Scientist: The target is a thioredoxin-like protein in the BshC interaction network: MKEITTDQEWHDLFKQSDDGPVLLLKHSTTCPISAEAYDEFQSFINSSNENAHTYAMVKVIESRPVSNLISEELGVKHESPQLFILDKKQVKWVDSHFSITKKKIEKALA

The starting design is a 92-residue minibinder: GEYVVSRRDYRRVLRKLRELSRRAKDELVRRAARFFYRFLRRVRRSSRPAREIVRALVEIIKEPSEAALARKLREFVRRAGSSTGVFAAYAQ

Predicted structure:
């Protein structure tokens, strides 16, 4: 899971979604709800082919400008935790909080 | 006014959360209940997060149906994760 911290990294990630699904987690390292979502996402990654998709994360406190830019450019209200599946520069799926589960990620990619 | 967590309300909320974590039909309700149960057991009853969570949950657990409870719990979870919610120090 790659951490992005800059606007350029975000734009590169968005462009990369033309080449296959990009899974991007908005994560708060101090929020226990976000820790639950992080564990579900990591469990999905561990059970999948590591090279099947692009897996990324942004820390919403430490990288707030990038977190805000993501919300502005995608037109999706900020939440934390929040997990995006981007494909062909579109939001294929997004969900938040306790809705972020390994099963729902699997279903959204099916 | 300021909400003071009574021992009675704290115990009622913990008992209901434990029940919901085991027996709720809705997976989101089970997951949220388990999370809040563990969190409330980790922190002091007098702490600000504990007081705010108990204040909200004491009303939510009164819902007569699981469907109504699930709706209110989902809304509470959304607010808790927001920039103005009970975990605001974590989610800034």
């Amino acid at each position: 899971m790659k951490e992005i911290t800059t606007d350029q990294e975000w734009h590169d990630l968005f462009k990369q979604s033309d080449d296959g699904p990009v899974l991007l987690l908005k994560h708060s390292t101090t929020c226990p709800i976000s820790a639950e979502a992080y564990d579900e996402f990591q469990s999905f990654i561990n059970s999948s082919n590591e090279n099947a998709h692009t897996y990324a994360m942004v820390k919403v406190i430490e990288s707030r400008p990038v977190s805000n830019l993501i919300s502005e450019e995608l037109g999706v209200k900020h939440e934390s935790p929040q997990l995006f599946i981007l494909d062909k520069k579109q939001v294929k799926w997004v969900d938040s909080h306790f809705s972020i589960t390994k099963k729902k990620i699997e279903k959204a990619l099916a | 006014g300021e909400y003071v967590v009574s021992r009675r309300d704290y115990r009622r909320v913990l008992r209901k959360l434990r029940e919901l974590s085991r027996r709720a039909k809705d997976e989101l309700v089970r997951r949220a209940a388990r999370f809040f149960y563990r969190f409330l057991r980790r922190v002091r009853r007098s702490s600000r997060p504990a007081r705010e969570i108990v204040r909200a949950l004491v009303e939510i657990i009164k819902e007569p149906s699981e469907a109504a409870l699930a709706r209110k719990l989902r809304e509470f979870v959304r607010r808790a994760g927001s920039s103005t919610g009970v975990f605001a120090a974590y989610a800034q």

How does it sit on the target?

Colleague: The structures and outcomes here all come from computation, and none reflects a measured affinity. From binder helix 2, L28 and A32 lie against target F98, F35 and F39 cover target P32, and R31 forms salt bridges with target E36 and E40. From helix 4, V77 and R78 meet target H97. From helix 5, F87 rests on target P32 and I33, with Y90 along target T30, C31 and P32.

Scientist: Take binder F87, on that proline and isoleucine. Does F87R reduce predicted binding?

Colleague: Yes, sharply. The binder no longer has a reliable modelled placement, so there are no new contacts to describe. A charged arginine is probably hard to accommodate on this nonpolar patch. The starting design remains the running best.

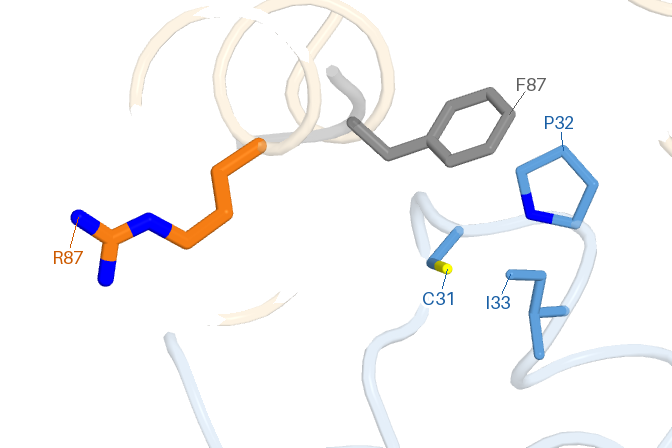
F87R beside target C31, P32 and I33, with the old side chain gray, the new one orange and target residues blue. Throughout, dashed lines are the polar contacts of just the one model drawn; some don't hold up in repeat predictions, and the text doesn't count them.

Scientist: Binder F35, in helix 2, touches target P32, I33, E36 and F98. Would F35L help or hurt the interaction?

Colleague: Neither, really, in the prediction. Leucine drops the contact with target E36 but keeps P32, I33 and F98, which suggests that covering the nonpolar residues matters more than having a ring. The edit isn't carried forward.

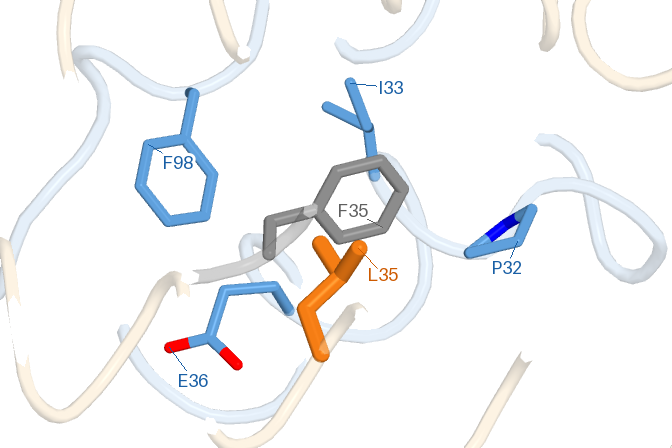
F35L among target P32, I33, E36 and F98.

Scientist: Binder G81, in helix 4, only grazes target S80 and H97. Should I expect G81A to leave binding intact, or change it?

Colleague: Expect a large change for the better. The added methyl group reaches target I33, and binder R31 picks up a contact with target F98. Alanine probably fills a small gap, and it also favors a helix more than glycine does. This design becomes the running best.

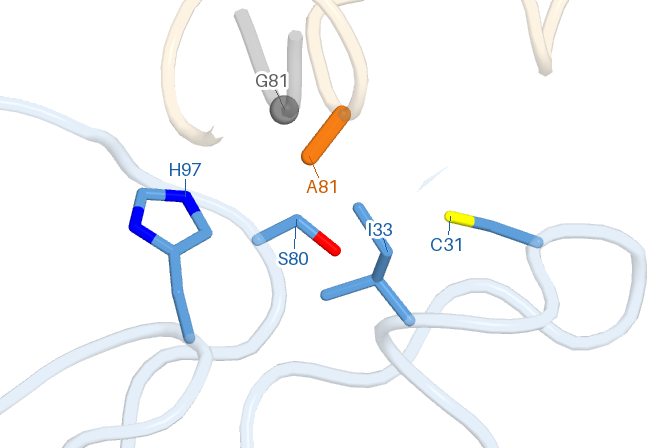
G81A with target C31, I33, S80 and H97.

Scientist: Binder R31, in helix 2, now lies against target E40, F98 and T101, with a salt bridge to E40 and a hydrogen bond to the F98 backbone. Is R31M a gain-of-affinity edit?

Colleague: No, predicted affinity falls. Methionine touches only target T101. It can make neither of arginine's polar bonds, and losing those along with some packing likely explains the decline.

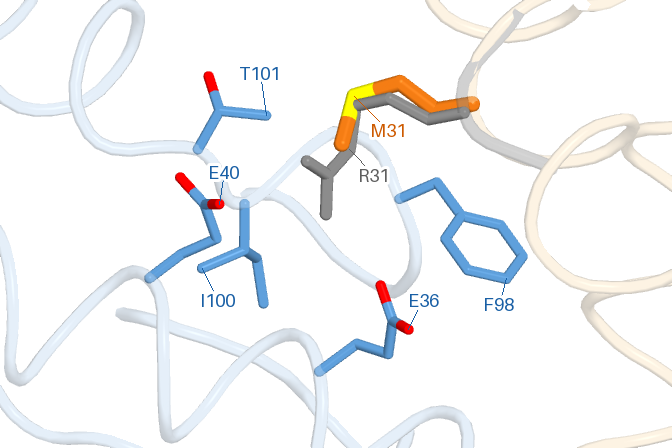
R31M with target E36, E40, F98, I100 and T101.

Scientist: Binder R78, in helix 4, leans on target H97. Describe the predicted binding consequence of R78F.

Colleague: Decline. Yet the ring touches target E79 as well as H97, and binder Y90 gains a backbone hydrogen bond to target T30. The contacts don't explain the loss, though a positive charge may be useful near the acidic E79.

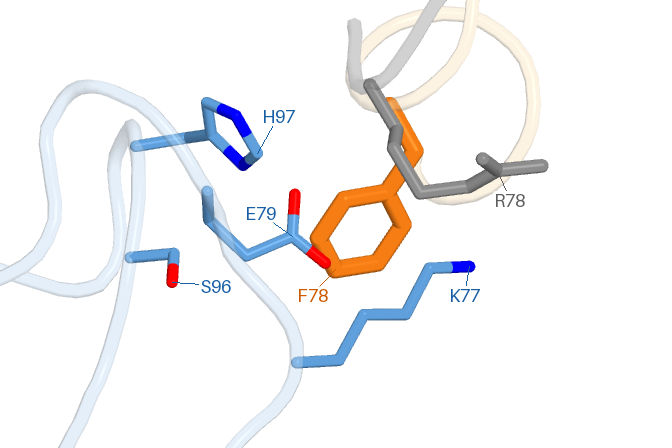
R78F near target K77, E79, S96 and H97.

Scientist: Back in helix 5, binder F87 covers target C31, P32 and I33 in the running best. Does F87M reduce binding?

Colleague: No, modelled binding holds. Methionine keeps target P32 and I33, though it loses C31. Set beside the arginine result, this suggests that the position needs hydrophobic bulk, aromatic or otherwise. The running best keeps F87.

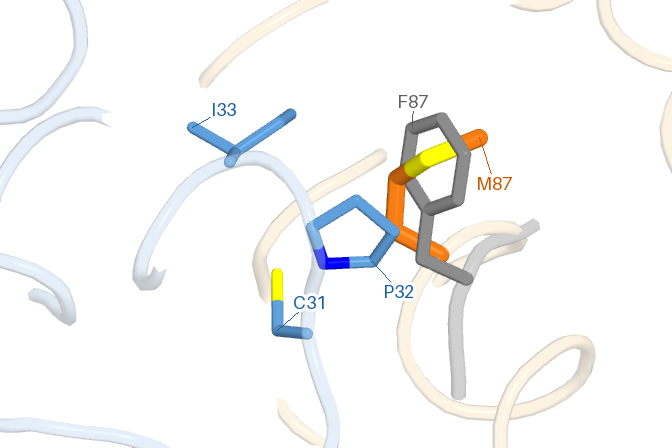
F87M beside target C31, P32 and I33.

Scientist: Binder A81 sits against target I33. Would A81Y help or hurt?

Colleague: Hurt, and badly, by the prediction, which finds no dependable arrangement for the complex. The likely reading is that this space has room for a methyl group, while a tyrosine ring would force the surfaces apart.

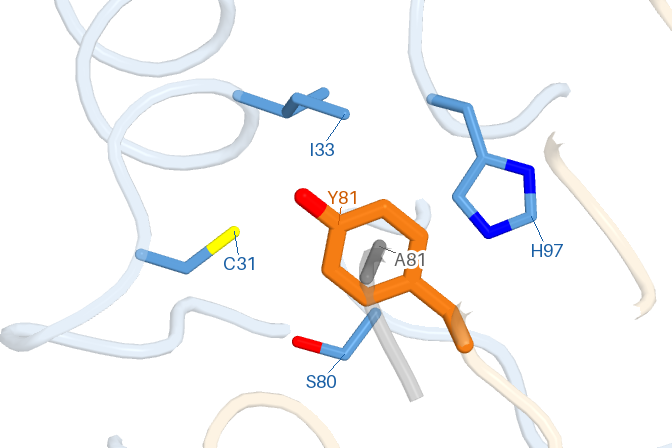
A81Y with target C31, I33, S80 and H97.

Scientist: Consider binder R78 again, resting on target H97. Should I expect R78K to leave binding intact, or change it?

Colleague: Expect it to stay intact. Lysine still touches target H97. Like arginine, it is long, flexible and positive, which may be why it serves where phenylalanine falls short. With no clear gain, R78 stays.

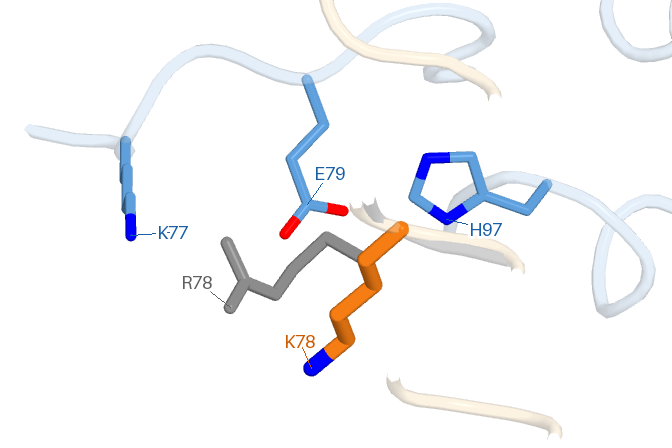
R78K near target K77, E79 and H97.

Scientist: Binder A91, in helix 5 near the end of the chain, touches target T30. Does A91N bring a gain in affinity?

Colleague: No, computed affinity is about the same. Asparagine hydrogen-bonds to target S28 and T30 and touches target I61. Those bonds may merely replace ones the same groups would make with water. The running best keeps alanine.

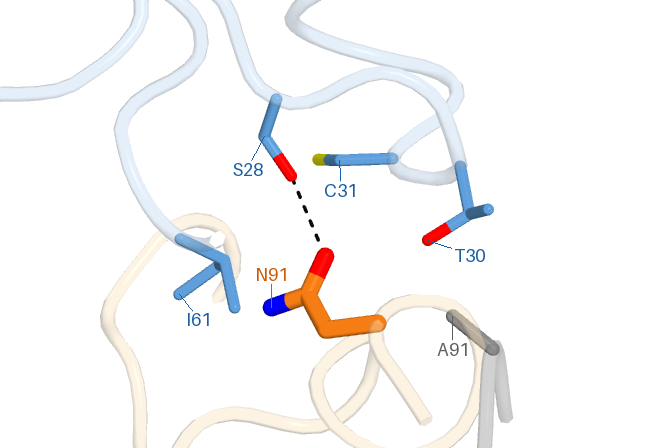
A91N with target S28, T30, C31 and I61, the old binder laid onto the new pose.

Scientist: Binder A32, in helix 2, lies against target F98. What is predicted for binding with A32W?

Colleague: Decline, and a steep one. The binder's position becomes too uncertain to read contacts from. Tryptophan's large, rigid rings probably cannot fit between this helix and target F98.

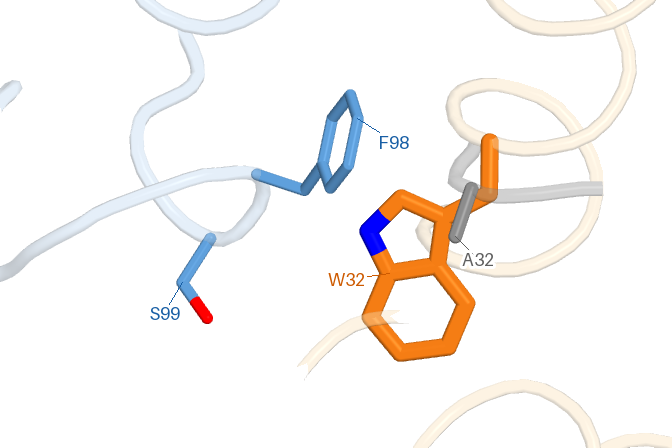
A32W beside target F98 and S99.

Scientist: Binder R78 still has its contact with target H97. Does R78L reduce binding?

Colleague: Yes, predicted binding drops a long way. Leucine keeps the contact with target H97, while binder R31 stops packing against target F98. Both uncharged replacements do worse and lysine holds, so charge or polarity seems to matter. The contacts don't readily account for the size of this loss.

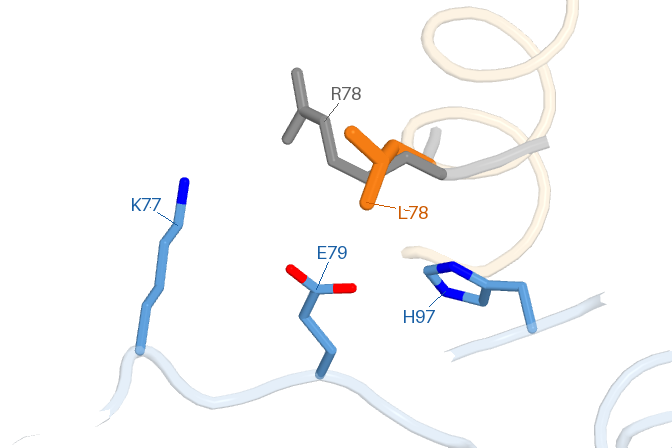
R78L near target K77, E79 and H97.

Scientist: In the running best, binder L28 of helix 2 just brushes target F98 and S99. Would L28Q help or hurt?

Colleague: Neither, as modelled. Glutamine settles more fully against both residues. Meanwhile binder R31 trades its salt bridge with target E40 for a hydrogen bond to the backbone of target I100. These changes may offset each other, and L28 stays.

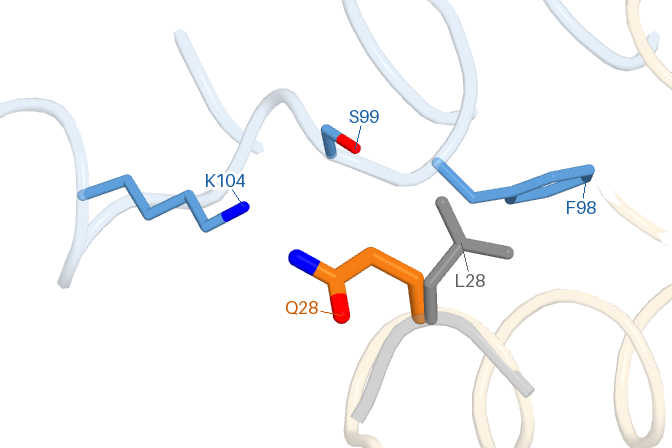
L28Q with target F98, S99 and K104.

Scientist: At that same leucine, with its light touch on target F98 and S99, should I expect L28R to leave binding intact, or change it?

Colleague: Expect a change for the worse. Arginine contacts target S99, but its positive charge comes close to target K104. Repulsion would explain why neutral glutamine is tolerated here and arginine carries a cost.

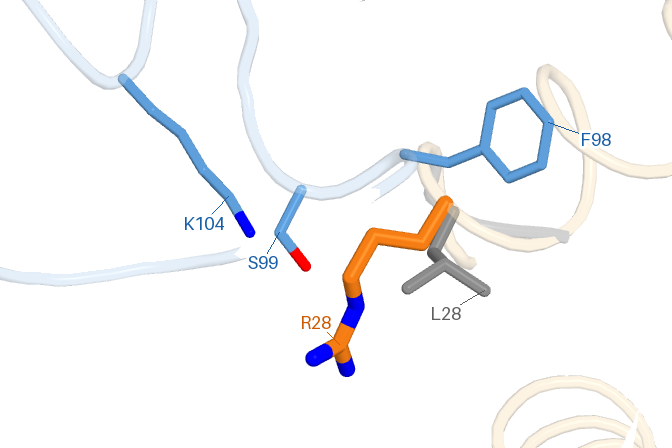
L28R with target F98, S99 and K104.

Scientist: Return to binder R31, paired with target E40, bonded to the backbone of target F98 and touching target T101. Is R31V a gain-of-affinity edit?

Colleague: No, it lowers predicted affinity. Valine reaches only target F98, and binder F35 loses its contact with target E36. As with methionine, the likely problem is a nonpolar side chain that cannot reproduce arginine's bonds, and valine is short as well.

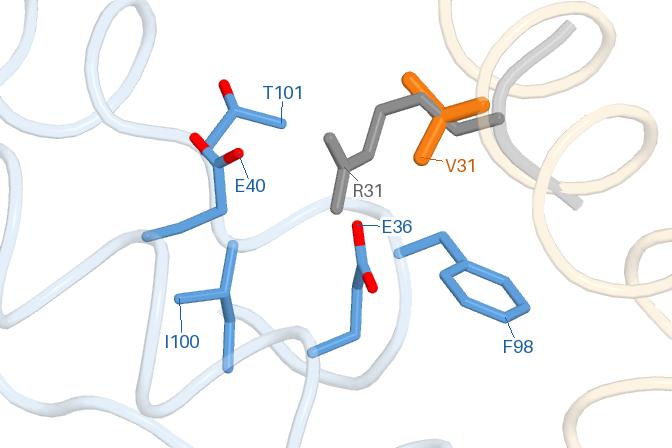
R31V with target E36, E40, F98, I100 and T101.

Scientist: Binder E27, in helix 2, scarcely reaches target T101 and K104. Give me a verdict on the predicted effect of E27Y on binding.

Colleague: None. Tyrosine rests on target T101, and binder R31 loses its salt bridge with target E40. That bridge also disappears without penalty in L28Q, so it probably isn't the whole of arginine's contribution. The running best keeps E27.

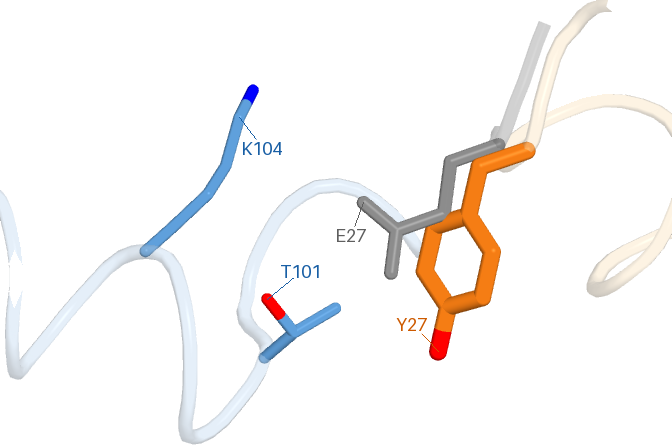
E27Y near target T101 and K104.

Scientist: Back to binder A32 and its contact with target F98. Does A32M reduce binding?

Colleague: No, it increases predicted binding. Methionine also lies on target F98, and binder L28 now packs there too, while binder R31 gives up that packing but keeps its hydrogen bond. A flexible methionine can plausibly cover more of the ring than alanine while bending to fit where tryptophan cannot. G81A+A32M becomes the running best.

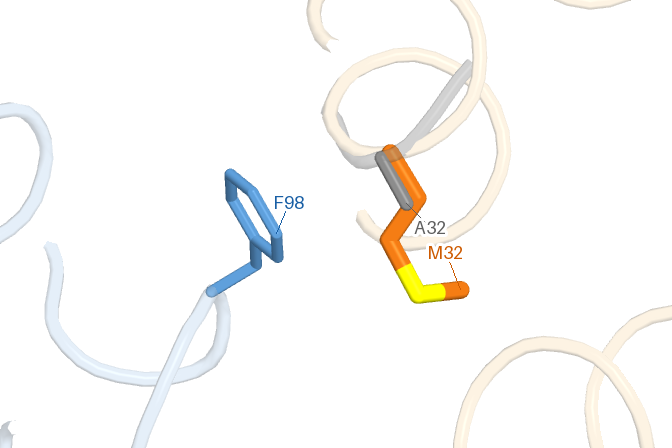
A32M beside target F98.

Scientist: In this design, binder R31 touches target E40 and T101, and retains both the E40 salt bridge and the bond to the target's F98 backbone. Would R31P help or hurt?

Colleague: Hurt, with a large predicted loss. Proline makes only glancing contact with target F98, and binder L28 no longer packs against that residue. Beyond removing arginine's bonds, proline lacks the backbone NH that a helix relies on, so it may distort helix 2. That would fit a heavier penalty than methionine or valine brings.

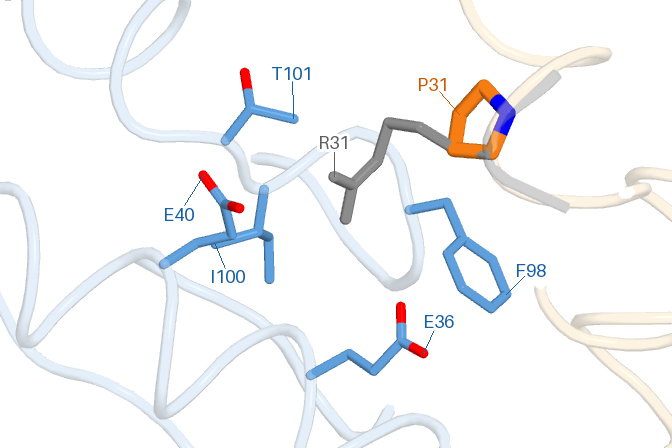
R31P with target E36, E40, F98, I100 and T101.

Scientist: Binder F35 still spans target P32, I33, E36 and F98. Should I expect F35D to leave binding intact, or change it?

Colleague: Expect it to get much worse. No trustworthy bound structure emerges. Aspartate would put a negative charge on a largely nonpolar surface, next to the acidic target E36, which probably explains why it fares so differently from leucine.

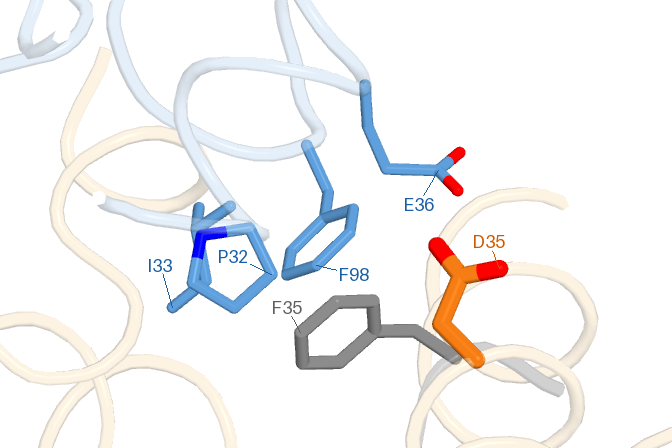
F35D with target P32, I33, E36 and F98, the variant laid onto the earlier design's pose.

Scientist: Which design ranks best overall?

Colleague: The one carrying G81A+A32M. It ranks far above the start, and its interface is predicted with confidence. Its sequence is: GEYVVSRRDYRRVLRKLRELSRRAKDELVRRMARFFYRFLRRVRRSSRPAREIVRALVEIIKEPSEAALARKLREFVRRAASSTGVFAAYAQ

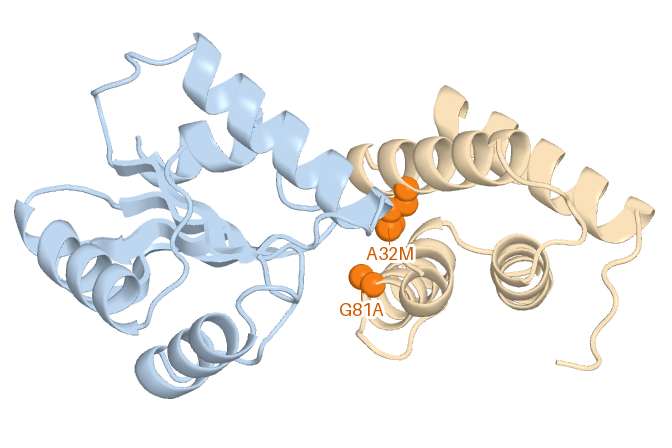
The whole final complex, with the target pale blue, the binder pale orange and the side chains changed by G81A+A32M as orange spheres.

Scientist: So what does this target want from a binder?

Colleague: The predictions favor well-fitted nonpolar cover over target P32, I33 and F98. Phenylalanine or leucine serves at binder position 35, and phenylalanine or methionine at 87. Size matters nearby, with a small alanine preferred at 81 and a flexible methionine at 32. Binder F39 and V77 add to this surface, though no edit tests them.

Around that patch, the predictions favor arginine at binder position 31, reaching target E40 and the F98 backbone, and arginine or lysine at 78, beside target H97. Binder positions 27, 28 and 91 allow some variation, but the extra contacts made there bring no predicted gain.

The things to avoid in the binder are charged residues at 35 and 87, bulky rings at 32 and 81, nonpolar replacements at 31 and 78, proline at 31 above all, and a positive charge at 28, close to target K104.